Antibody Fv variants against thioredoxin

A tryptophan on the loop just ahead of the Cys-Gly-Pro-Cys motif is the most distinctive residue of this site on the target, thioredoxin. Both antibody chains meet its broad indole ring in the starting model.

Target sequence: MLVHPVKDETFREEVLNHNLPVLVDFWAPWCGPCRMVSSIVDQVAEEYAASIKVVKVNTDENPSTASEYGIRSIPTLMIFKDGQRVDTVIGAVPRTTLSNTLSKYIK

Starting Fv: VH: QVQLVQSGAEVKKPGSSVKVSCKASGYTSTGSSTSWVRQAPGQGLEYLGIIIPLTGITNYNEKFKGRVTITADKSTSTAYMELSSLRSEDTAVYYCARRYTDDGLGGIDPHVWGQGTMVTVSS VL: DVVMTQSPLSLPVTLGQPASISCRSSQSLLSYDGETALYWFQQRPGQSPRRLIYKVSNRASGVPDRFSGSGSGTDFTLKISRVEAEDVGVYYCMQMGESPPTFGQGTKLEIK

The two are predicted to dock like this:
Amino acid sequence: MLVHPVKDETFREEVLNHNLPVLVDFWAPWCGPCRMVSSIVDQVAEEYAASIKVVKVNTDENPSTASEYGIRSIPTLMIFKDGQRVDTVIGAVPRTTLSNTLSKYIK
Amino acid sequence: QVQLVQSGAEVKKPGSSVKVSCKASGYTSTGSSTSWVRQAPGQGLEYLGIIIPLTGITNYNEKFKGRVTITADKSTSTAYMELSSLRSEDTAVYYCARRYTDDGLGGIDPHVWGQGTMVTVSS
Amino acid sequence: DVVMTQSPLSLPVTLGQPASISCRSSQSLLSYDGETALYWFQQRPGQSPRRLIYKVSNRASGVPDRFSGSGSGTDFTLKISRVEAEDVGVYYCMQMGESPPTFGQGTKLEIK
């Protein structure tokens, strides 16, 4: 599995303290549209493996992180760079939208 | 232990709406999800939807799309389920059930259930 | 929707004897976080449902060790090694890996 699960307790170390851009997938098991996005996120994780870290946060089990970053709906994807949120993609978007967004933060 | 106390039984006419409350007491995490499940007399369990109160994230069973609204008031630790355009087939006991993330229990399923609220829809 | 099928729907059991309840899902319950989202609930007569087994085989707090869960993929089983009078009620399996979460029809356990 290329997409690493992250919890409220480990979010700082896994995402904020990471030296590559980090794509964060906020999801929940009971969220139907989240499954559509999961396939896209897996493809992106494989495609950009040398340039980004990809993680997922189960918002049902880890609501504190979701609340801290203002997650009001799922699926929501966020991009972190140098410990800061730099972009957000809300909803089930096409792969090209995600790839174009990520390209802004990698070389 | 956490207790979930629901509002009292309701008798409603077809076409009206009902709003059932579910108040949590005891140790609570404002981030824990609250689910709503109903049980028609002599029948099995049917899932209506879920809310994560800390974020306001909801998900509804498509069967009830457009008729069910689930909300939460974090300041009172209370969740609400409103079902509109009531039909006789909506006669059921309505349960809230809550999951806790902070108590060391595993799983994403409901951990604690309320006592149930009987909603009767009759002409 | 994922259909959860329980068997049997009615289960009369002699006190002290074992009981077994089958639950079959219409598709695999493996979630994309690697967990199997299959749960069992007990509803005693006149009571709310009670959490019994989570993630296939883990007993919830306060559940006696005579209850056990097993299975994988689409086939799951709840076993009671020695049925006691307090075990009378309806048992439901539930999946929460696909939207919407769905329950089996229930199995009514009664003492003969």
């Amino acid at each position: 599995m290329l997409v690493h699960p992250v919890k409220d307790e480990t979010f700082r170390e896994e995402v904020l303290n990471h030296n590559l851009p980090v794509l964060v997938d906020f999801w929940a098991p009971w969220c139907g549209p989240c499954r559509m996005v999961s396939s896209i996120v897996d493809q992106v994780a494989e495609e950009y493996a040398a340039s980004i870290k990809v993680v997922k946060v189960n918002t049902d089990e880890n609501p504190s992180t979701a609340s801290e970053y203002g997650i009001r709906s799922i699926p929501t994807l966020m991009i972190f760079k140098d410990g800061q949120r730099v972009d957000t993609v809300i909803g089930a978007v096409p792969r090209t939208t995600l790839s174009n967004t990520l390209s802004k933060y990698i070389k | 232990q956490v207790q979930l106390v629901q509002s009292g039984a309701e008798v409603k006419k077809p076409g009206s709406s009902v709003k059932v409350s579910c108040k949590a007491s005891g140790y609570t995490s404002t981030g824990s999800s609250t689910s709503w499940v109903r049980q028609a007399p002599g029948q099995g369990l049917e899932y209506l939807g879920i809310i994560i109160p800390l974020t306001g994230i909801t998900n509804y069973n498509e069967k009830f799309k457009g008729r069910v609204t689930i909300t939460a008031d974090k300041s009172t630790s209370t969740a609400y389920m409103e079902l509109s355009s009531l039909r006789s087939e909506d006669t059921a006991v309505y349960y809230c059930a809550r999951r806790y993330t902070d108590d060391g229990l595993g799983g994403i399923d409901p951990h604690v259930w309320g006592q149930g609220t009987m909603v009767t829809v009759s002409s | 929707d994922v259909v959860m099928t329980q068997s049997p729907l009615s289960l009369p059991v002699t006190l002290g004897q074992p009981a077994s309840i089958s639950c079959r899902s219409s598709q695999s319950l493996l979630s994309y976080d690697g967990e199997t989202a299959l749960y069992w609930f007990q509803q005693r007569p006149g009571q709310s449902p009670r959490r019994l087994i989570y993630k296939v085989s883990n007993r919830a707090s306060g559940v006696p060790d005579r209850f056990s869960g097993s299975g994988s993929g689409t086939d799951f089983t709840l076993k009671i090694s020695r049925v006691e009078a307090e075990d009378v009620g309806v048992y439901y399996c539930m999946q929460m890996g696909e939207s919407p979460p769905t329950f089996g029809q229930g199995t009514k356990l009664e003492i003969k």

Every structure and binding effect reported here comes from computation, and none from measurement. Numbering runs sequentially along each chain, without an antibody numbering scheme, and the tryptophan is target Trp30. Each design is made from, and compared with, the best so far, called the baseline.

Design 1. Swapping in heavy-chain D103T is predicted to leave the Fv about as good a binder. Neither aspartate nor threonine keeps a steady hold on the target from this CDR-H3 position, so the charge seems to matter little. The baseline stays.

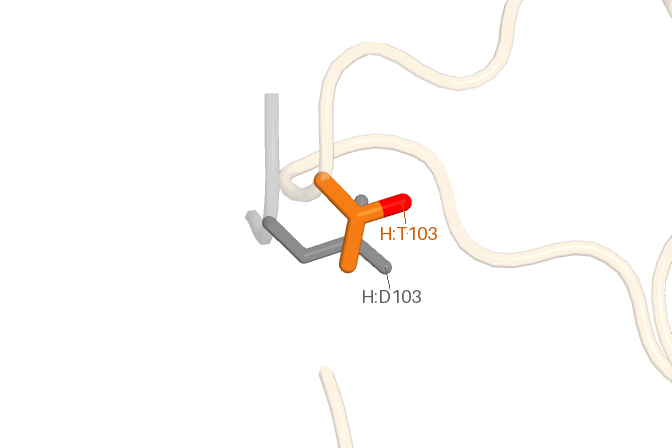
Heavy-chain D103T, with the old side chain gray and the new one orange; target residues, blue in these close-ups, are too distant to appear here. Each close-up shows one of several predicted models, with close polar atoms joined by dashes; the text counts only contacts that most of the models share.

Design 2. Per the model, binding after heavy-chain I50A falls far below the baseline. The CDR-H2 isoleucine rests against target Trp30, and alanine is probably too short to cover that ring. The variant has no reliable bound model in which to check this.

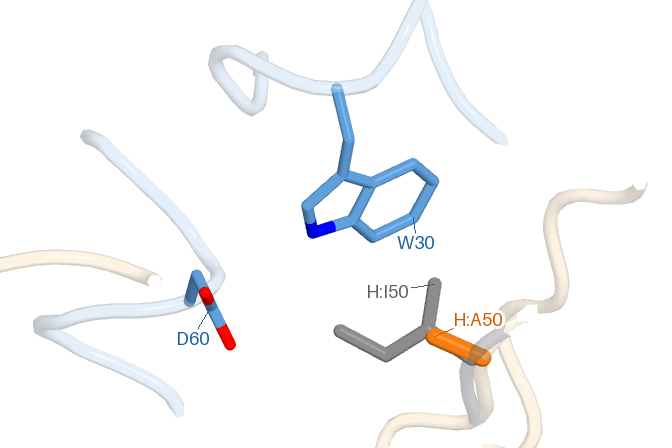
Heavy-chain I50A with target Trp30 and Asp60.

Design 3. With heavy-chain T55W installed, the Fv is expected to prove a far inferior binder. The CDR-H2 threonine fits against Ala66 and Ser67 on a target helix. An indole may be too large for that spot, though the variant's placement is uncertain.

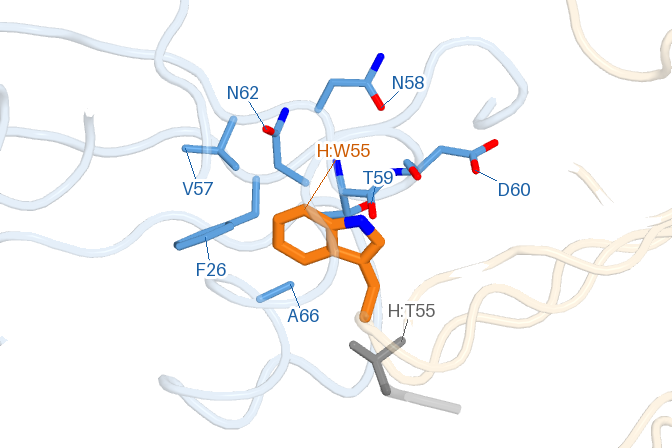
Heavy-chain T55W laid onto the baseline pose, with target residues including Thr59, Asp60 and Ala66.

Design 4. Swapping in light-chain S31M leaves a weaker predicted binder. The CDR-L1 serine only grazes target Trp27 and Pro29. The methionine's contacts cannot be assigned reliably, but the result suggests that a larger side chain is awkward here.

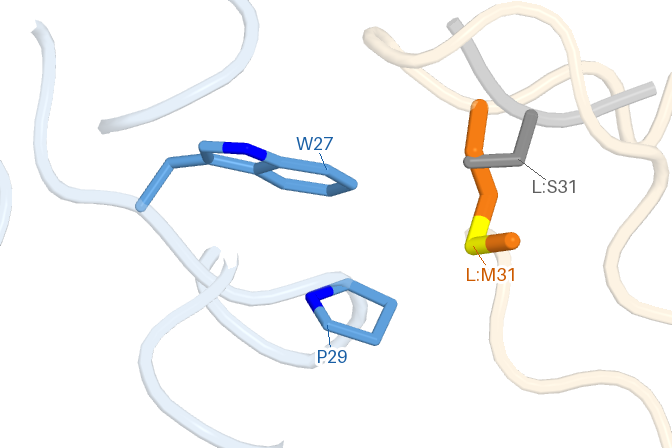
Light-chain S31M with target Trp27 and Pro29.

Design 5. Modelled binding after heavy-chain I52L+R99K+I108M and light-chain Y32L moves sharply downward. In the baseline, heavy-chain Ile52 lies against target Trp30, Thr59 and Asp60, and heavy-chain Ile108 meets target Pro29. Heavy-chain Arg99 holds target Asp60 by a salt bridge and a hydrogen bond to its backbone. Light-chain Tyr32 contacts target Trp27, Ser38 and Lys56. Lysine keeps the charge but lacks arginine's spread of hydrogen-bond donors, and leucine lacks tyrosine's ring. With no dependable pose, the loss cannot be traced to any one mutation.

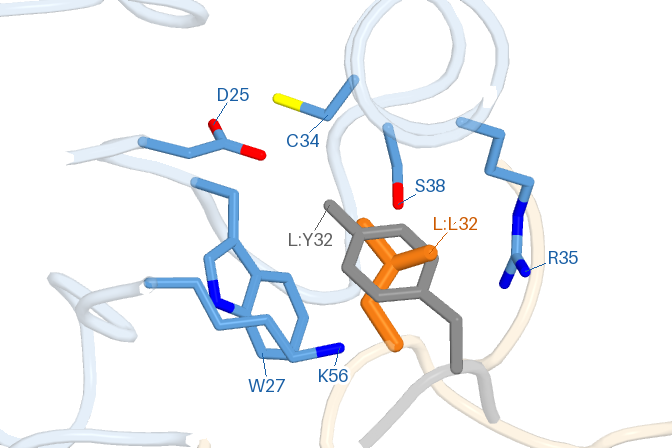
Light-chain Y32L with target residues including Trp27, Ser38 and Lys56.

Design 6. With heavy-chain T55F in place, the Fv is predicted to be a much poorer binder. The model cannot say what replaces the threonine's contact with target Ala66 and Ser67. Phenylalanine fares like tryptophan, which supports the inference that room beside this helix is limited.

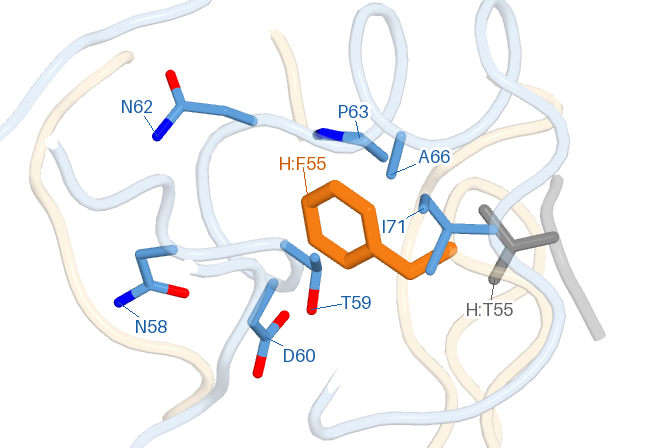
Heavy-chain T55F laid onto the baseline pose, with target residues including Pro63, Ala66 and Ile71.

Design 7. Swapping in heavy-chain L54W+G107N and light-chain Y32L+S99T is expected to leave a far weaker binder. Heavy-chain Leu54 normally leans on target Pro63 and Ser67, while heavy-chain Gly107 has no lasting contact. Light-chain Ser99 brushes target Trp30 and Gly32. The new complex is too uncertain to read. Light-chain Y32L, shared with design 5, is a suspect because it removes a ring from beside target Trp27, but neither design isolates it.

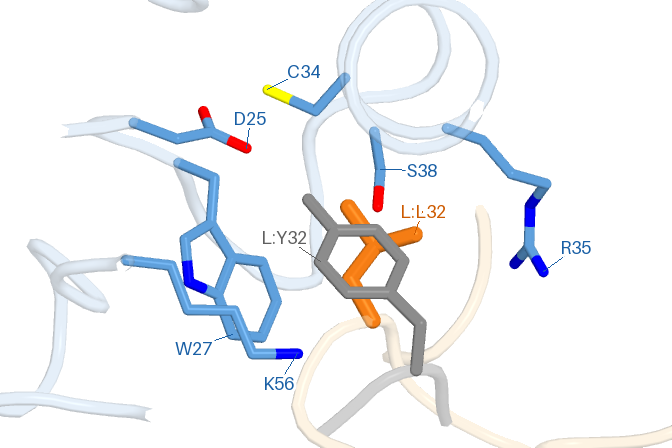
Light-chain Y32L amid target Asp25, Trp27, Cys34, Arg35, Ser38 and Lys56.

Design 8. Per the model, binding after heavy-chain T101H moves neither up nor down to any real degree. The CDR-H3 threonine touches target Pro63, whereas histidine finds no steady partner. That contact appears dispensable, and the starting Fv remains the baseline.

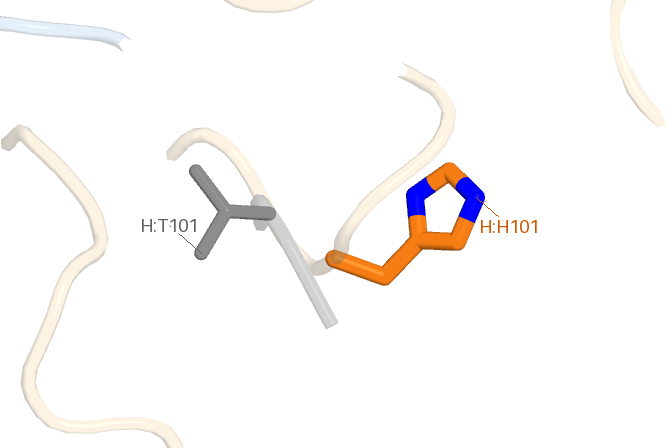
Heavy-chain T101H, with the old binder laid onto the new pose and no target residue near enough to draw.

Design 9. With light-chain A37Y installed, the Fv is predicted to prove a superior binder. Alanine makes no steady contact from this CDR-L1 position, but tyrosine reaches target Pro29 and hydrogen-bonds to target Asn58. Aromatic rings sit well against proline, and this one plausibly fills unused space. Elsewhere, light-chain Lys55 gains a salt bridge with target Glu61, and light-chain Pro101 meets target Trp30. Heavy-chain Arg99 and Ile108 lose their packing against target Asp60 and Pro29, respectively, and the backbone of light-chain Gly97 loses its hydrogen bond to target Arg35. The mutation is carried forward.

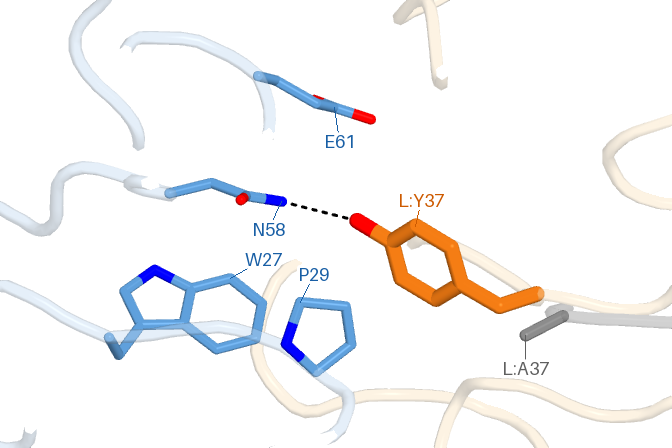
Light-chain A37Y with target Trp27, Pro29, Asn58 and Glu61.

Design 10. Swapping in light-chain S31Y gives a weaker binder in the model. Where serine skims target Trp27 and Pro29, tyrosine presses on both and reaches target Arg35. However, light-chain Tyr32 loses its backbone hydrogen bond to target Lys56, and light-chain Tyr37 loses its bond to target Asn58. Taken with the methionine result, this suggests that bulk here disturbs the fit of CDR-L1. Serine stays.

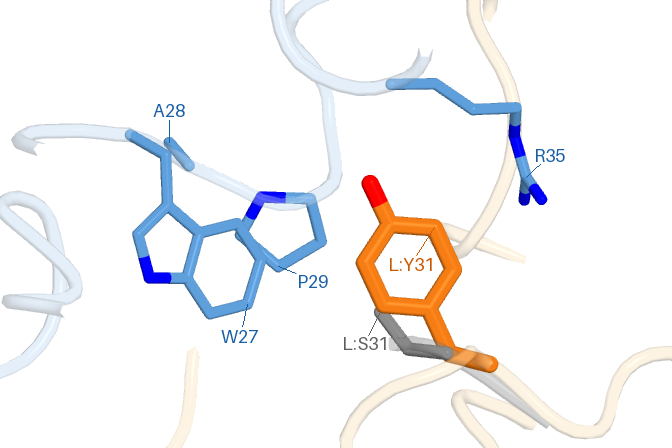
Light-chain S31Y with target Trp27, Ala28, Pro29 and Arg35.

Design 11. Computed binding after heavy-chain G31N+L54Y and light-chain K55I+E98K drops steeply. In the baseline, heavy-chain Gly31 and Leu54 both border target Pro63, while light-chain Lys55 and Glu98 form salt bridges with target Glu61 and Arg35, respectively. The mutations remove both charge pairs and could put a lysine beside that arginine. This may contribute, as may the added heavy-chain bulk, but no trustworthy structure separates the effects.

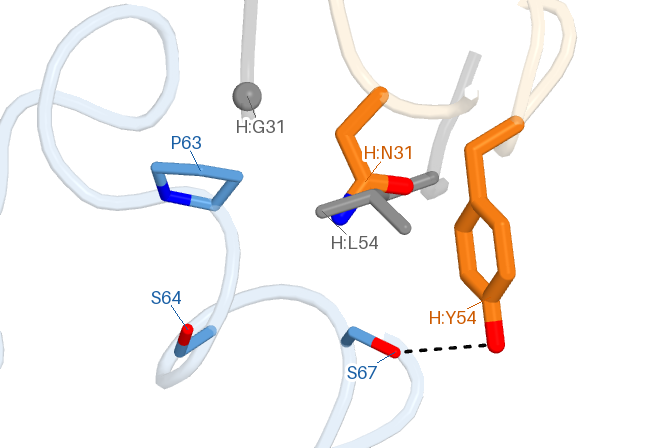
Heavy-chain G31N+L54Y with target Pro63, Ser64 and Ser67.

Design 12. With heavy-chain G31R+T101V+D103T and light-chain E98H installed, the Fv is expected to prove a far superior binder. Where glycine only grazes target Pro63, heavy-chain Arg31 reaches from CDR-H1 to form a salt bridge with target Asp8 and a hydrogen bond with target Ser64. Heavy-chain Val101 covers target Glu61 and Pro63, whereas the threonine in this baseline meets only the glutamate. Heavy-chain D103T gives up a glancing contact with target Lys7. Light-chain His98 stays against target Arg35, trading the salt bridge for a hydrogen bond. Light-chain Gly97 also regains its backbone bond to that arginine, and heavy-chain Ile57 picks up target Thr59. The new charge pair is an attractive explanation, but only D103T has been tried alone, with little effect. All four mutations enter the baseline.

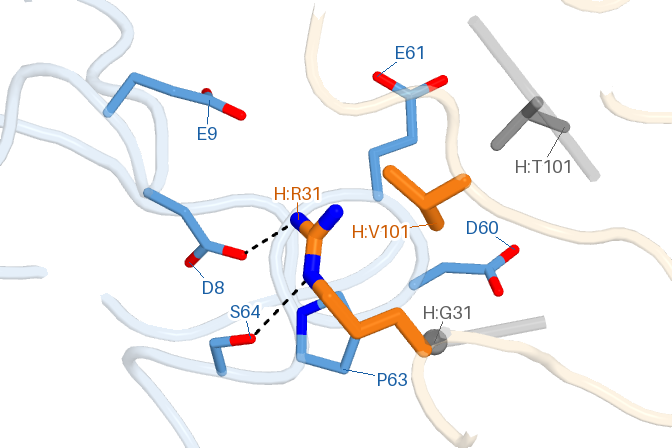
Heavy-chain G31R+T101V with target residues including Asp8, Glu61, Pro63 and Ser64.

Design 13. Swapping in light-chain S99F is predicted to leave a much weaker binder. The CDR-L3 serine lightly touches target Trp30, Cys31 and Gly32, while phenylalanine sits against the tryptophan. Heavy-chain Arg99 gains a salt bridge with target Glu61 but loses its hydrogen bond to the backbone of target Asp60. Heavy-chain Val101 leaves target Glu61, and heavy-chain Ile57 exchanges target Thr59 for Ser73. The ring seems to win a local contact at the expense of the heavy chain's fit, and it is not kept.

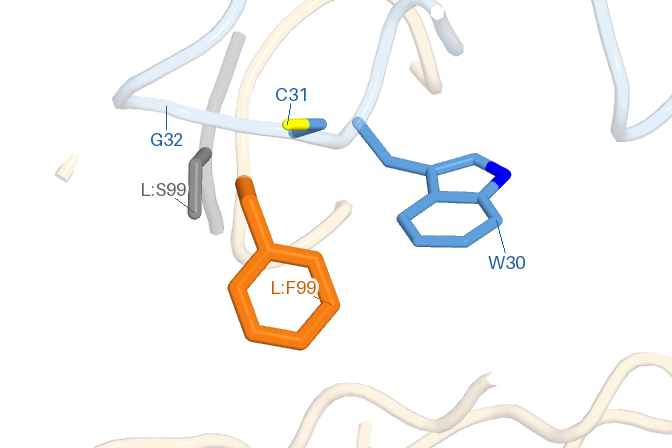
Light-chain S99F with target Trp30, Cys31 and Gly32.

Design 14. Per the model, binding after heavy-chain I52T moves far below the baseline. Isoleucine spans target Trp30, Thr59 and Asp60, whereas the smaller, more polar threonine makes only faint contact with target Asp60 and Pro63. Heavy-chain Ile57 also slips off the tryptophan, although light-chain Ser99 settles against it. The likely cost is the hydrophobic cover that heavy-chain Ile52 supplies.

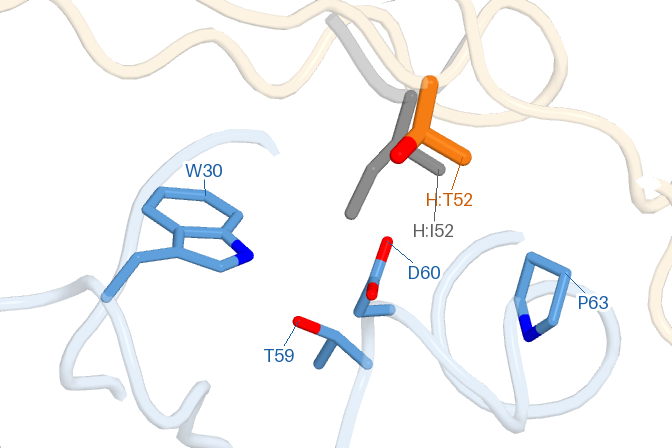
Heavy-chain I52T with target Trp30, Thr59, Asp60 and Pro63.

Design 15. With heavy-chain P53F installed, the Fv comes out as a better predicted binder. Neither residue contacts the target steadily. Nearby, heavy-chain Leu54 loses a backbone hydrogen bond to target Ser67, and heavy-chain Ile57 parts from target Trp30 and Thr59. Replacing proline could change the shape of CDR-H2, but the contacts do not explain the gain. The mutation joins the baseline.

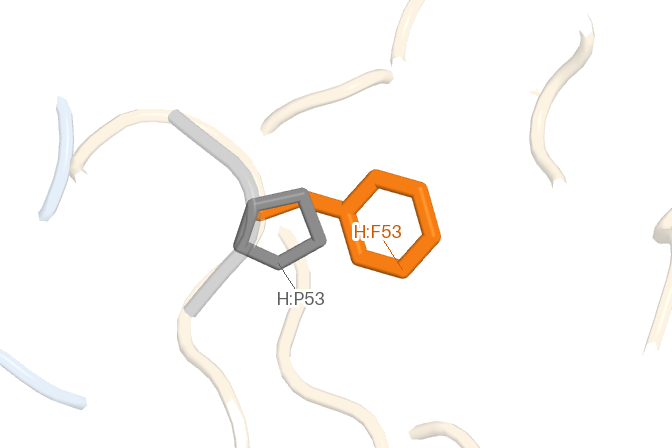
Heavy-chain P53F, with no target residue close enough to draw.

Design 16. Swapping in heavy-chain R31F+I57P+R99Y and light-chain Y37I is expected to leave a far weaker binder. The two arginines supply the baseline's salt bridges to target Asp8 and Asp60. Heavy-chain Ile57 lies along target Ile71, Arg72 and Ile74, and light-chain Tyr37 covers target Pro29. Neutral rings cannot replace those charge pairs, and proline may distort CDR-H2. The variant cannot be placed with confidence, so each mutation's share is unknown.

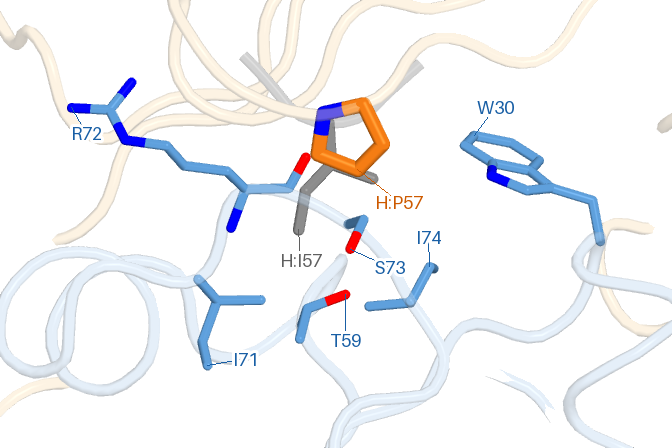
Heavy-chain I57P with target residues including Trp30, Ile71, Arg72 and Ile74.

The best of the series is design 15, predicted to bind far better than the starting Fv. It carries heavy-chain G31R+P53F+T101V+D103T and light-chain A37Y+E98H.

Final Fv: VH: QVQLVQSGAEVKKPGSSVKVSCKASGYTSTRSSTSWVRQAPGQGLEYLGIIIFLTGITNYNEKFKGRVTITADKSTSTAYMELSSLRSEDTAVYYCARRYVDTGLGGIDPHVWGQGTMVTVSS VL: DVVMTQSPLSLPVTLGQPASISCRSSQSLLSYDGETYLYWFQQRPGQSPRRLIYKVSNRASGVPDRFSGSGSGTDFTLKISRVEAEDVGVYYCMQMGHSPPTFGQGTKLEIK

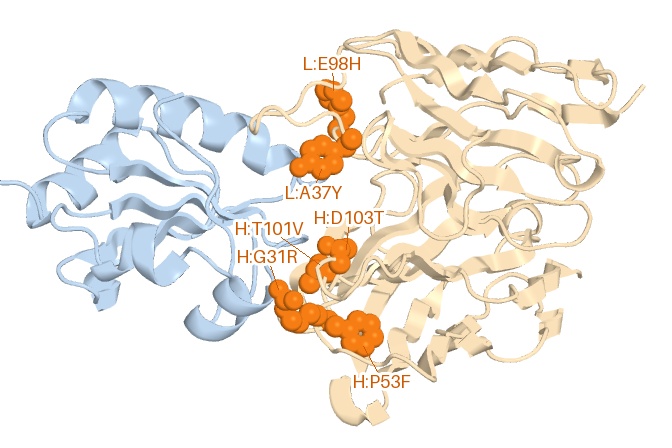
The whole final complex, with the target pale blue, the binder pale orange and the side chains that differ from the start as orange spheres.

Against this target, the predictions favor a hydrophobic cradle for Trp30. Heavy-chain Ile50 and Ile52 have the clearest support from single mutations, with heavy-chain Asn59 and light-chain Met96 and Pro101 also lining the site. Next to it, they favor light-chain Tyr37 against target Pro29 and retain light-chain Tyr32 against target Trp27. Heavy-chain Phe53 is preferred too, for reasons that remain unclear.

The target's acidic residues appear to suit positive partners: heavy-chain Arg31 for Asp8, heavy-chain Arg99 for Asp60 and light-chain Lys55 for Glu61. A hydrogen bond from light-chain His98 seems sufficient for target Arg35, and heavy-chain Val101 offers a compact nonpolar surface to target Glu61 and Pro63. These preferences rest on modelled contacts and grouped mutations, so each is less certain on its own.

The predictions disfavor shrinking heavy-chain Ile50 or Ile52, putting aromatic rings in place of heavy-chain Thr55 or light-chain Ser99, and enlarging light-chain Ser31. At those last three positions they favor small side chains, probably because extra bulk unsettles the rest of the interface.